The chosen site on CutA, a bacterial divalent-cation tolerance protein, posed a problem of mixed chemistry. Aliphatic side chains, prolines and aromatic rings lay among glutamates, a lysine and exposed backbone groups, so a binder had to cover nonpolar surface while finding partners for the polar atoms it buried. An 82-residue helical minibinder was edited against this site. All structures and outcomes described here were computed, and none was checked by experiment.

Target sequence: MTGINIVLTTCPSTEVAESIARKLVDEKLAACVNIISSVQSIYKWKGEVCAESECLLLIKTSVDRTEELKRMICEIHPYELPEVVVLNSTDGLKEYFEWVNNSVKREV

Starting binder sequence: GSSSEDEELFQKAAVRFIAVDDLIRRAQEESPDLSEDERRALRALASEFRDLMEKAPGSRLFRRNRSRFIRRYNLVVEILRR

Here is the predicted structure of the unmutated complex.
Amino acid sequence: MTGINIVLTTCPSTEVAESIARKLVDEKLAACVNIISSVQSIYKWKGEVCAESECLLLIKTSVDRTEELKRMICEIHPYELPEVVVLNSTDGLKEYFEWVNNSVKREV
Amino acid sequence: GSSSEDEELFQKAAVRFIAVDDLIRRAQEESPDLSEDERRALRALASEFRDLMEKAPGSRLFRRNRSRFIRRYNLVVEILRR
């Protein structure tokens, strides 16, 4: 048990991705967000195979903040059905996990 | 128009919505007195929503997310009426 989750979501552009990432960090819902640009998304939508260039956000947060984080993403994301996937971490550097937990502690 | 230009209008509105989301949420839960700066920010968002609807109503991003976009626009307009 690491107490840390990685949450994945995709966005239509770098500008949207940066806006979401800054909001999550400012609200202390994420310790860090990596933005991976130029991700090719291939999927079927209403009978058609679509291919788009998107950005992928890797969001590092504590297990305790994950439900609030998911709600915030759904509230601010421009998509009606945003990709929001939670990955539980199983191992890693303990000092890094402590930093993540400290970065997202609620104030008061 | 160009699909790139249409997508930029969508993304611009998305970015501005994210910037004022806290304000919108507070206004929904309570009807606080909005400062002039806050009203100005909401008017800017409403203007960008209108630009998207007028200039890019057939864009892929708008069509796929139309219900959410329109709901957000109507909410901002209602808050500004107060």

In the starting model, binder helix 1 lay across the target helices bearing Val16 and Ile76. Helix 3 met the target's Tyr43, Trp45 and Glu52 on strands, and its loop from His77 to Glu80. Each step edited the current lead, initially this design, and was judged against it.

Step 1 changed binder Gln11 to Glu, Arg25 to Gln and Leu61 to Gln, and came out far behind in the prediction. No reliable complex emerged. In the lead, these residues had respectively hydrogen-bonded to target Ser13, paired with Glu75 and rested against Pro12. Making the binder more negative beside an acidic site may have hurt, but the edits could not be separated.

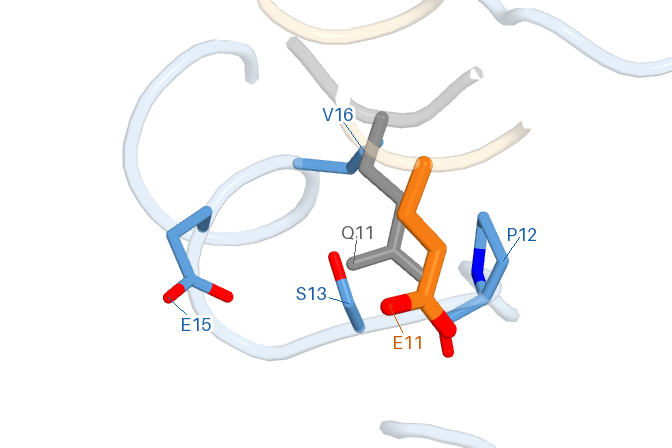
Gln11 to Glu is shown near target Ser13, Glu15 and Val16, with the old side chain gray, the new one orange and target residues blue. Only one of the repeated predictions is pictured each time, with dashes for its possible hydrogen bonds; a bond that most other predictions lack is treated as absent in the text.

Step 2, combining Gln11 to Asn, Arg25 to Leu and Asn65 to Pro, underperformed badly in silico. Asn11 kept the hydrogen bond to target Ser13, but Leu25 could only lean against Glu75, with no salt bridge. Pro65 touched target Trp45, giving up the asparagine's contact with Tyr79 and bond to the Glu80 backbone. Proline may also have strained helix 3, and new polar contacts elsewhere did not compensate.

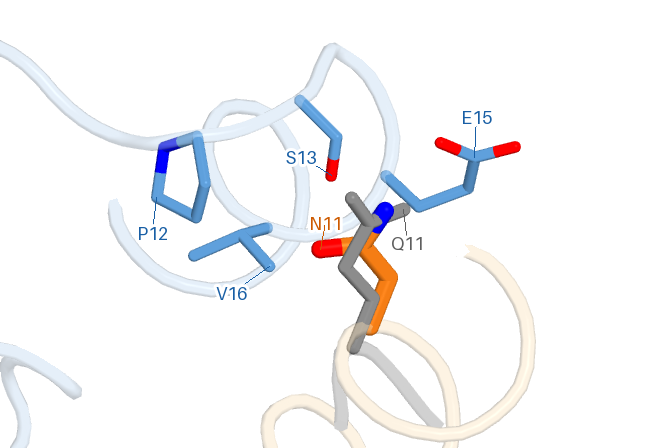
Gln11 to Asn is shown with target Pro12, Ser13, Glu15 and Val16.

In step 3, Asp22 to Arg, Ser67 to His and Arg72 to Phe gave a variant predicted to bind far more weakly. Its placement was uncertain. Asp22 had paired with target Lys23, which arginine would repel, and a phenyl ring could not replace Arg72's hydrogen bonds to the target backbone at Glu75 and His77. Ser67 had bonded to target Glu80 through its own backbone.

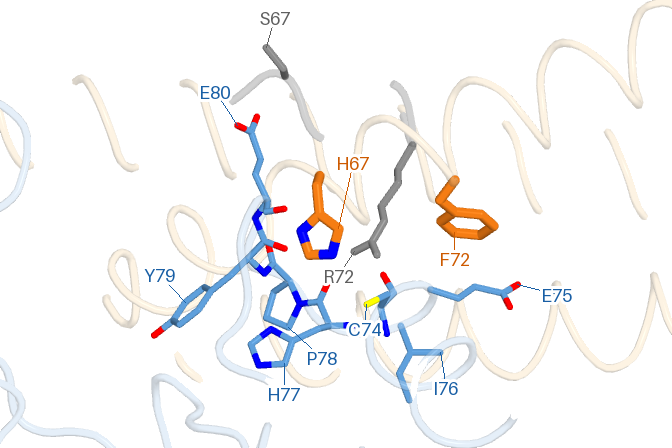
Arg72 to Phe and Ser67 to His are overlaid on the earlier pose, beside target Cys74 through Glu80.

Step 4 introduced Gln11 to Thr, Val15 to Phe and Asn65 to Phe, and fell far behind in the prediction. The model found no convincing binding mode. Val15 had fitted against target Glu15, Val16 and Ser19, where a ring might have been too large, and the Phe65 side chain could not bond to the target's Glu80 backbone.

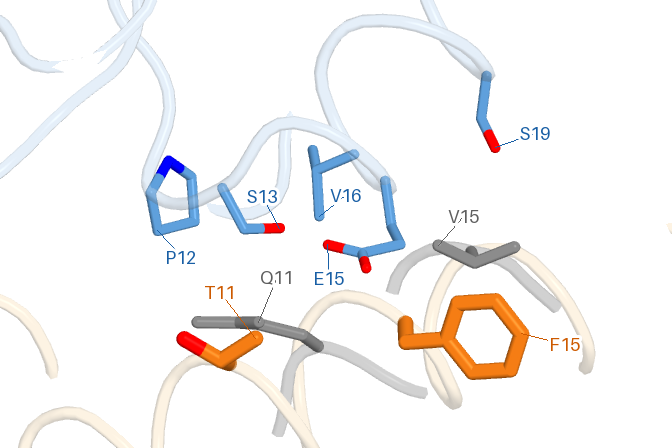
Gln11 to Thr and Val15 to Phe appear with target Ser13, Glu15, Val16 and Ser19.

Step 5, Phe17 to Tyr in helix 1, came out level in the prediction and was not retained. The phenylalanine had rested on target Ile76, whereas the tyrosine only grazed Glu75 and Ile76. Binder Asp21 gained a salt bridge to target Lys23. Close contact from this ring appeared dispensable.

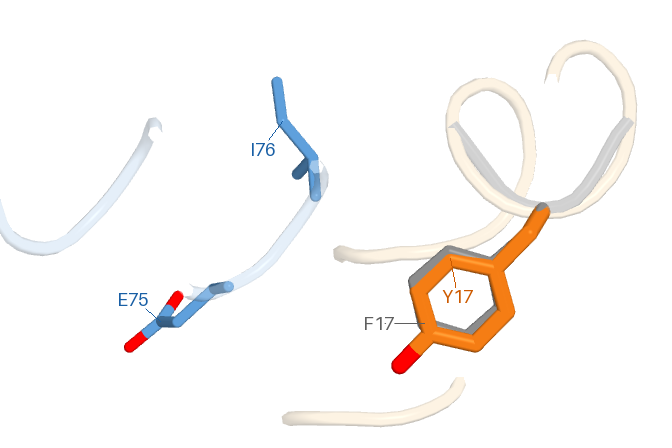
Phe17 to Tyr is drawn beside target Glu75 and Ile76.

Step 6 made Leu61 to Tyr, Arg64 to Phe and Arg66 to Pro, all in helix 3, and underperformed severely in silico. No dependable complex was obtained. Arg64 had hydrogen-bonded to target Tyr43, lain against Trp45 and paired with Glu52. Phenylalanine offered neither polar interaction, and the proline was a further possible liability.

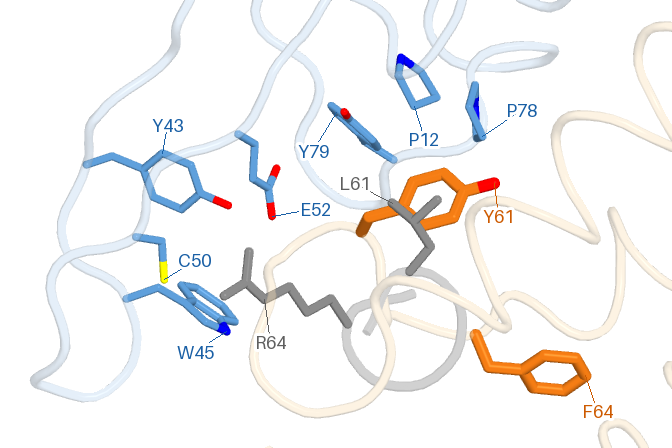
Leu61 to Tyr and Arg64 to Phe are shown with target Pro12, Tyr43, Trp45 and Glu52.

With Phe10 to Leu, Phe17 to Arg and Leu61 to His, step 7 was predicted to bind much more weakly. Its contacts could not be assigned reliably. The original residues had covered target Pro78, Ile76 and Pro12, respectively, so several nonpolar contacts had been put at risk together.

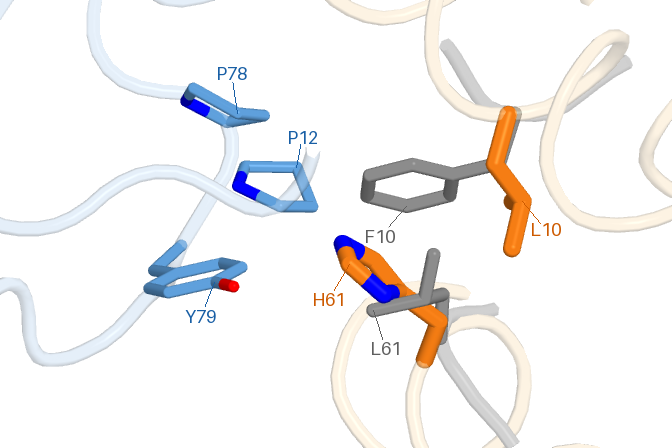
Leu61 to His and Phe10 to Leu are overlaid on the earlier pose, near target Pro12, Pro78 and Tyr79.

Step 8 changed Arg25 to Tyr, Leu61 to Ile and Arg64 to Lys, and came out far behind in the prediction. The binder had no well-defined position. Tyrosine removed the charge facing target Glu75, while lysine kept the charge near Glu52 but lacked arginine's flat, multiply hydrogen-bonding tip. No single edit could be blamed.

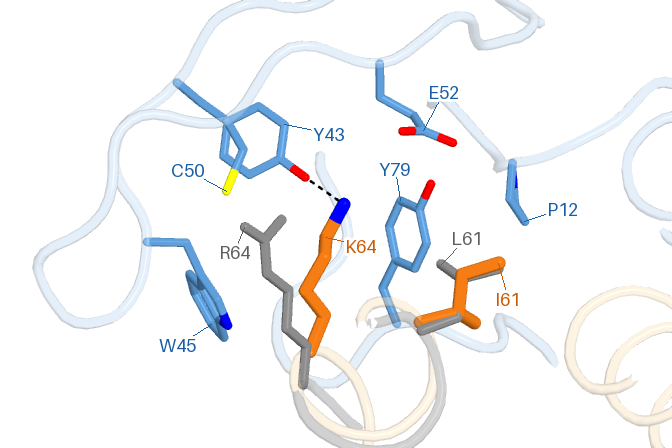
Arg64 to Lys and Leu61 to Ile appear with target Pro12, Tyr43, Trp45 and Glu52.

Step 9, Leu61 to Tyr alone, underperformed in silico. Tyrosine still touched target Pro12, as did binder Phe10 now, but binder Ile18 lost target Ile20 and binder Ser67 lost its backbone bond to Glu80. The larger ring may have shifted how both helices sat.

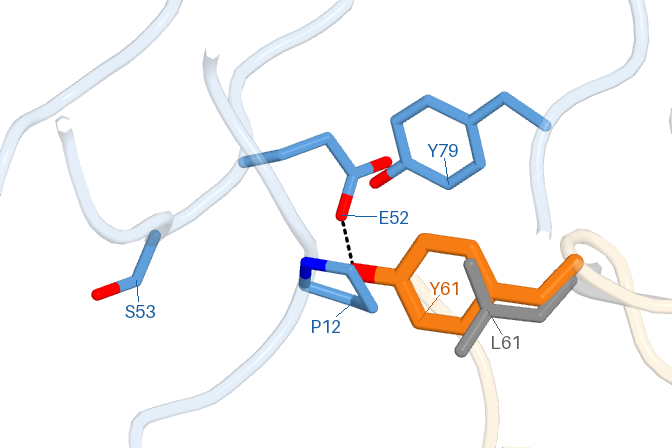
Leu61 to Tyr is drawn with target Pro12, Glu52, Ser53 and Tyr79.

In step 10, Ile18 to Trp, Arg25 to His and Leu61 to Ile were together predicted to weaken binding greatly. The docking was unresolved. Ile18 had nestled among target Ser19, Ile20 and Ile76, where an indole might not have fitted, and mostly neutral histidine was a poor substitute for arginine opposite Glu75.

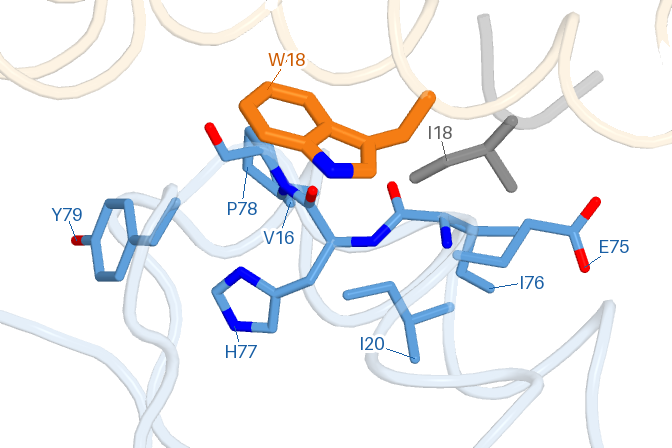
Ile18 to Trp is overlaid on the earlier pose, among target Val16, Ile20 and Ile76.

Step 11 made the single edit Val15 to Arg and finished far behind in the prediction. No trustworthy complex remained. Although target Glu15 offered an opposite charge, valine had also sat against Val16 and Ser19. As with the phenylalanine in step 4, the space may have been too tight for a large side chain.

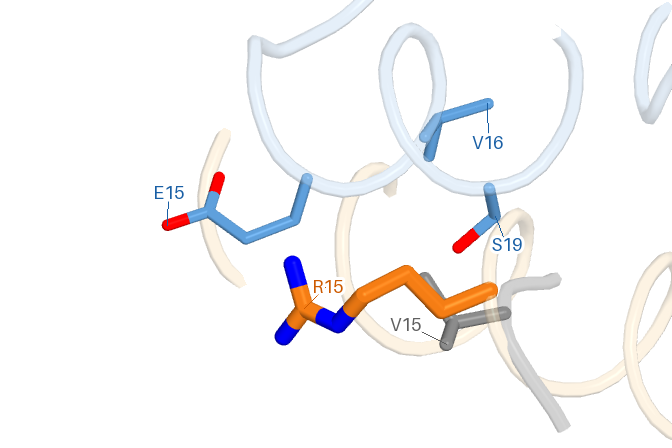
Val15 to Arg is overlaid on the earlier pose, facing target Glu15, Val16 and Ser19.

Step 12, Arg66 to Lys, left predicted binding essentially unchanged and was set aside. Both side chains carried a positive charge and only brushed target Glu80. Binder Val15 lost contact with target Ser19 at no evident cost.

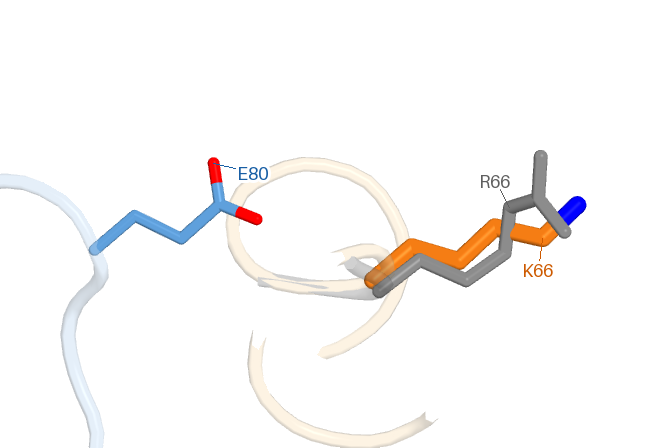
Arg66 to Lys is shown near target Glu80.

Step 13 tried Phe17 to Arg by itself and was predicted to bind more weakly. Arginine traded the contact with target Ile76 for a salt bridge to Glu75, while binder Arg25 lost its own bridge to that glutamate. Since tyrosine had been tolerated, competition between the arginines or loss of the aromatic ring seemed likelier causes than the missing Ile76 contact.

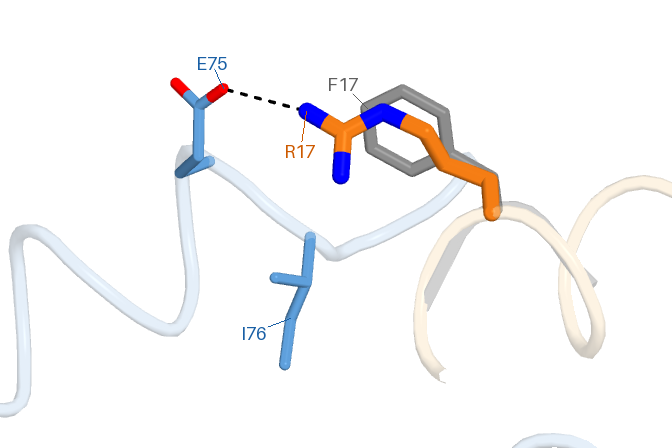
Phe17 to Arg appears beside target Glu75 and Ile76.

Step 14, Arg66 to Ile, underperformed heavily in silico. The model could not place the binder with assurance, which arginine's marginal contact with target Glu80 did not explain. Given the tolerance of lysine, positive charge or a better helix former than β-branched isoleucine may have mattered.

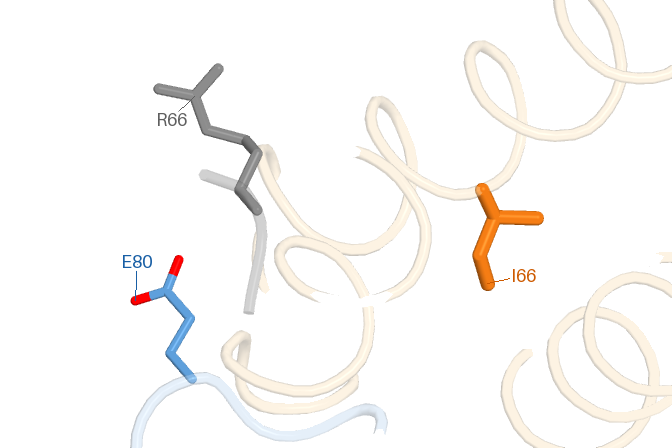
Arg66 to Ile is overlaid on the earlier pose, near target Glu80.

Arg64 to Ile, in step 15, was predicted to bind far more weakly. It yielded no credible bound arrangement. The short, branched side chain presumably could not reach across target Tyr43 and Trp45, and it had no polar group for Tyr43 or Glu52.

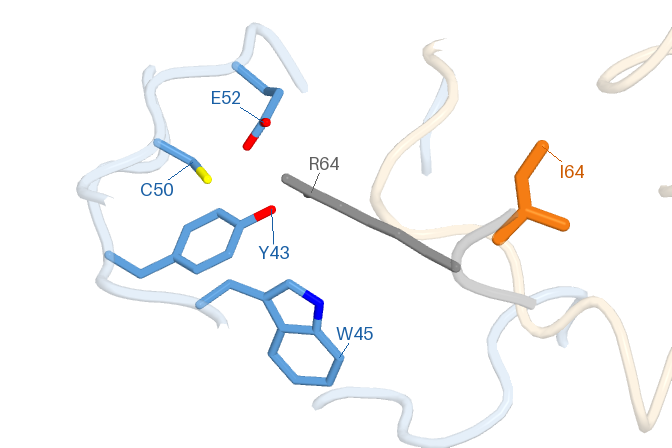
Arg64 to Ile is overlaid on the earlier pose, with target Tyr43, Trp45, Cys50 and Glu52.

Step 16 changed Met53 to Phe in helix 2 and came out ahead in the prediction, becoming the current lead. Neither residue made lasting contact with the target. Binder Gln11 gained target Pro12 and binder Val15 lost Ser19, shifts that did not explain the result. Firmer packing within the binder was one possibility.

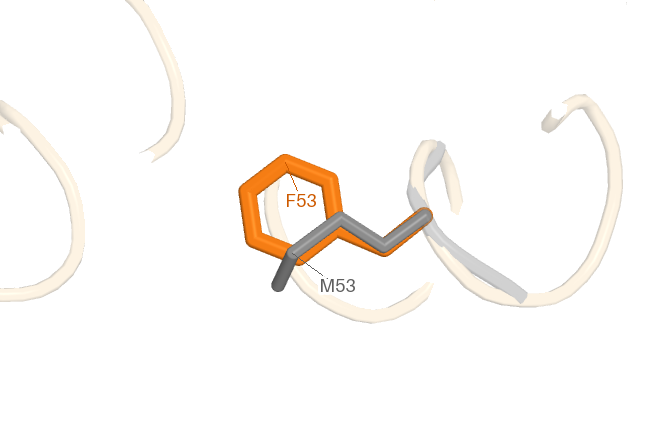
Met53 to Phe is shown with no target residue close enough to draw.

Step 17 combined Gln11 to Ser, Asp21 to His and Arg68 to Lys, and outperformed the current lead in silico. Ser11 kept the hydrogen bond to target Ser13, and binder Phe10 newly reached target Pro12 and Tyr79. Asp21 had paired with target Lys23 but lain close to the like-charged Glu75. His21 instead hydrogen-bonded to Glu75 and contacted Met72 and Ile76, plausibly relieving repulsion.

Lys68 lost arginine's bond to the target's Glu75 backbone but kept those to Cys74, His77 and Tyr79, where carbonyls at a helix end would suit a positive charge. No edit could be credited individually, and all three were carried forward.

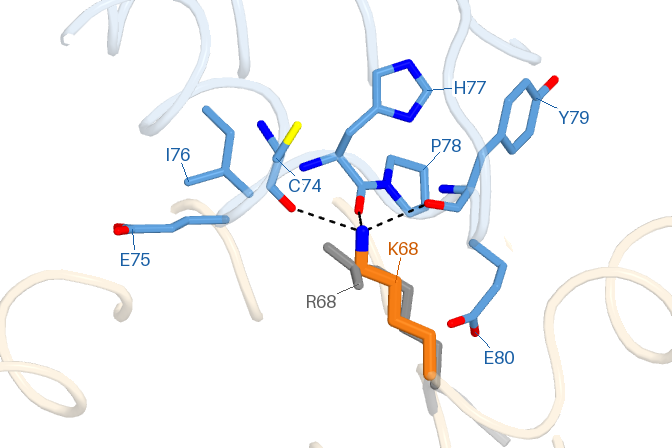
Arg68 to Lys is drawn with target Cys74 through Glu80.

In step 18, Arg25 to Asn, Arg64 to Met and Phe69 to Tyr together performed on a par with the current lead in silico, and were not kept. Position 25 was by then marginal to target Glu75 with either residue, and Tyr69 preserved the contact with Pro78. Met64 still lay against target Tyr43 and Trp45, while binder Arg60 took over the hydrogen bond to Tyr43. Compared with isoleucine in step 15, this suggested that a long, flexible chain mattered at position 64, although the lead and accompanying edits differed.

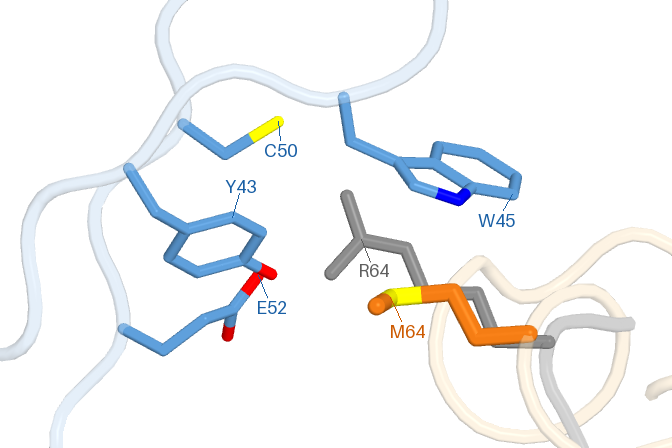
Arg64 to Met appears with target Tyr43, Trp45, Cys50 and Glu52.

Step 19, Leu34 to Pro, made no appreciable difference to predicted binding and was not adopted. Neither residue engaged the target persistently, and this binder loop probably accommodated proline more readily than a helix would.

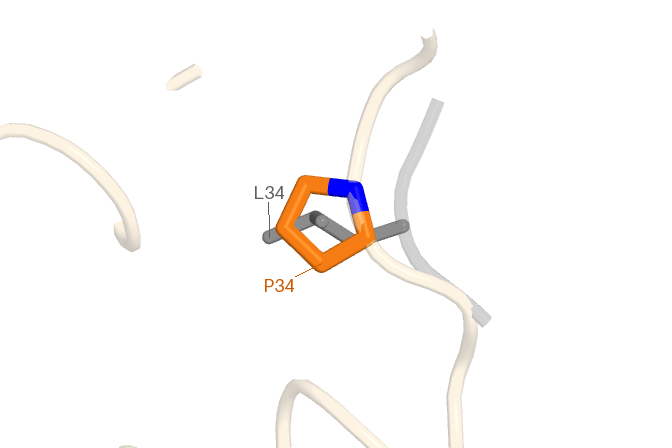
Leu34 to Pro is shown with no target residue within drawing range.

The best design overall was that of step 17, carrying Gln11 to Ser, Asp21 to His, Met53 to Phe and Arg68 to Lys. It came out far ahead of the starting design in the prediction, with a confidently modelled interface.

Final binder sequence: GSSSEDEELFSKAAVRFIAVHDLIRRAQEESPDLSEDERRALRALASEFRDLFEKAPGSRLFRRNRSKFIRRYNLVVEILRR

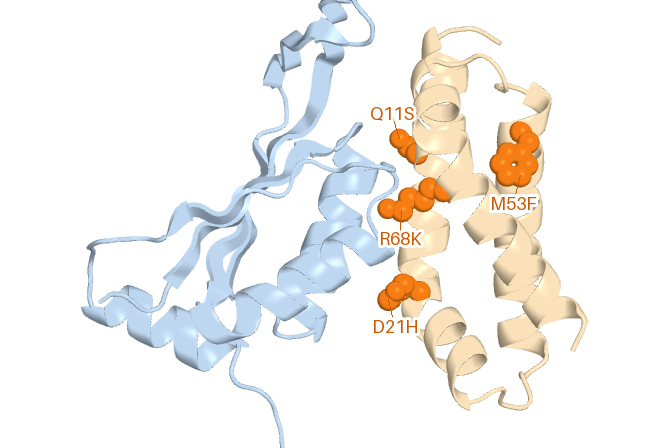
The final complex is shown with the target pale blue, the binder pale orange and side chains that differ from the start as orange spheres.

The predictions favored a binder that covered the target's nonpolar patches with closely fitting side chains. Binder Phe10, Ala14 and Phe69 met target Pro78, Leu61 met Pro12, Val15 met Val16, and Ile18 met Ile76. Around these, the preferred design placed a small hydrogen-bonding residue at 11 for target Ser13, histidine at 21 for Glu75 and an acid at 22 for Lys23, although several of these preferences rested on contacts or combined edits alone.

On helix 3, the predictions favored a long side chain at 64 across target Tyr43 and Trp45, asparagine at 65 for the Glu80 backbone, and basic residues at 68 and 72 for the backbone from Cys74 to Tyr79. Binder Arg60 and Arg71 paired with target Glu52 and Glu80. Away from close contact, an aromatic residue at 17, phenylalanine at 53 and a basic residue at 66 were preferred. The computed results argued against arginine at 15 or 17, tyrosine at 61, isoleucine at 64 or 66 and, less directly, proline within helix 3.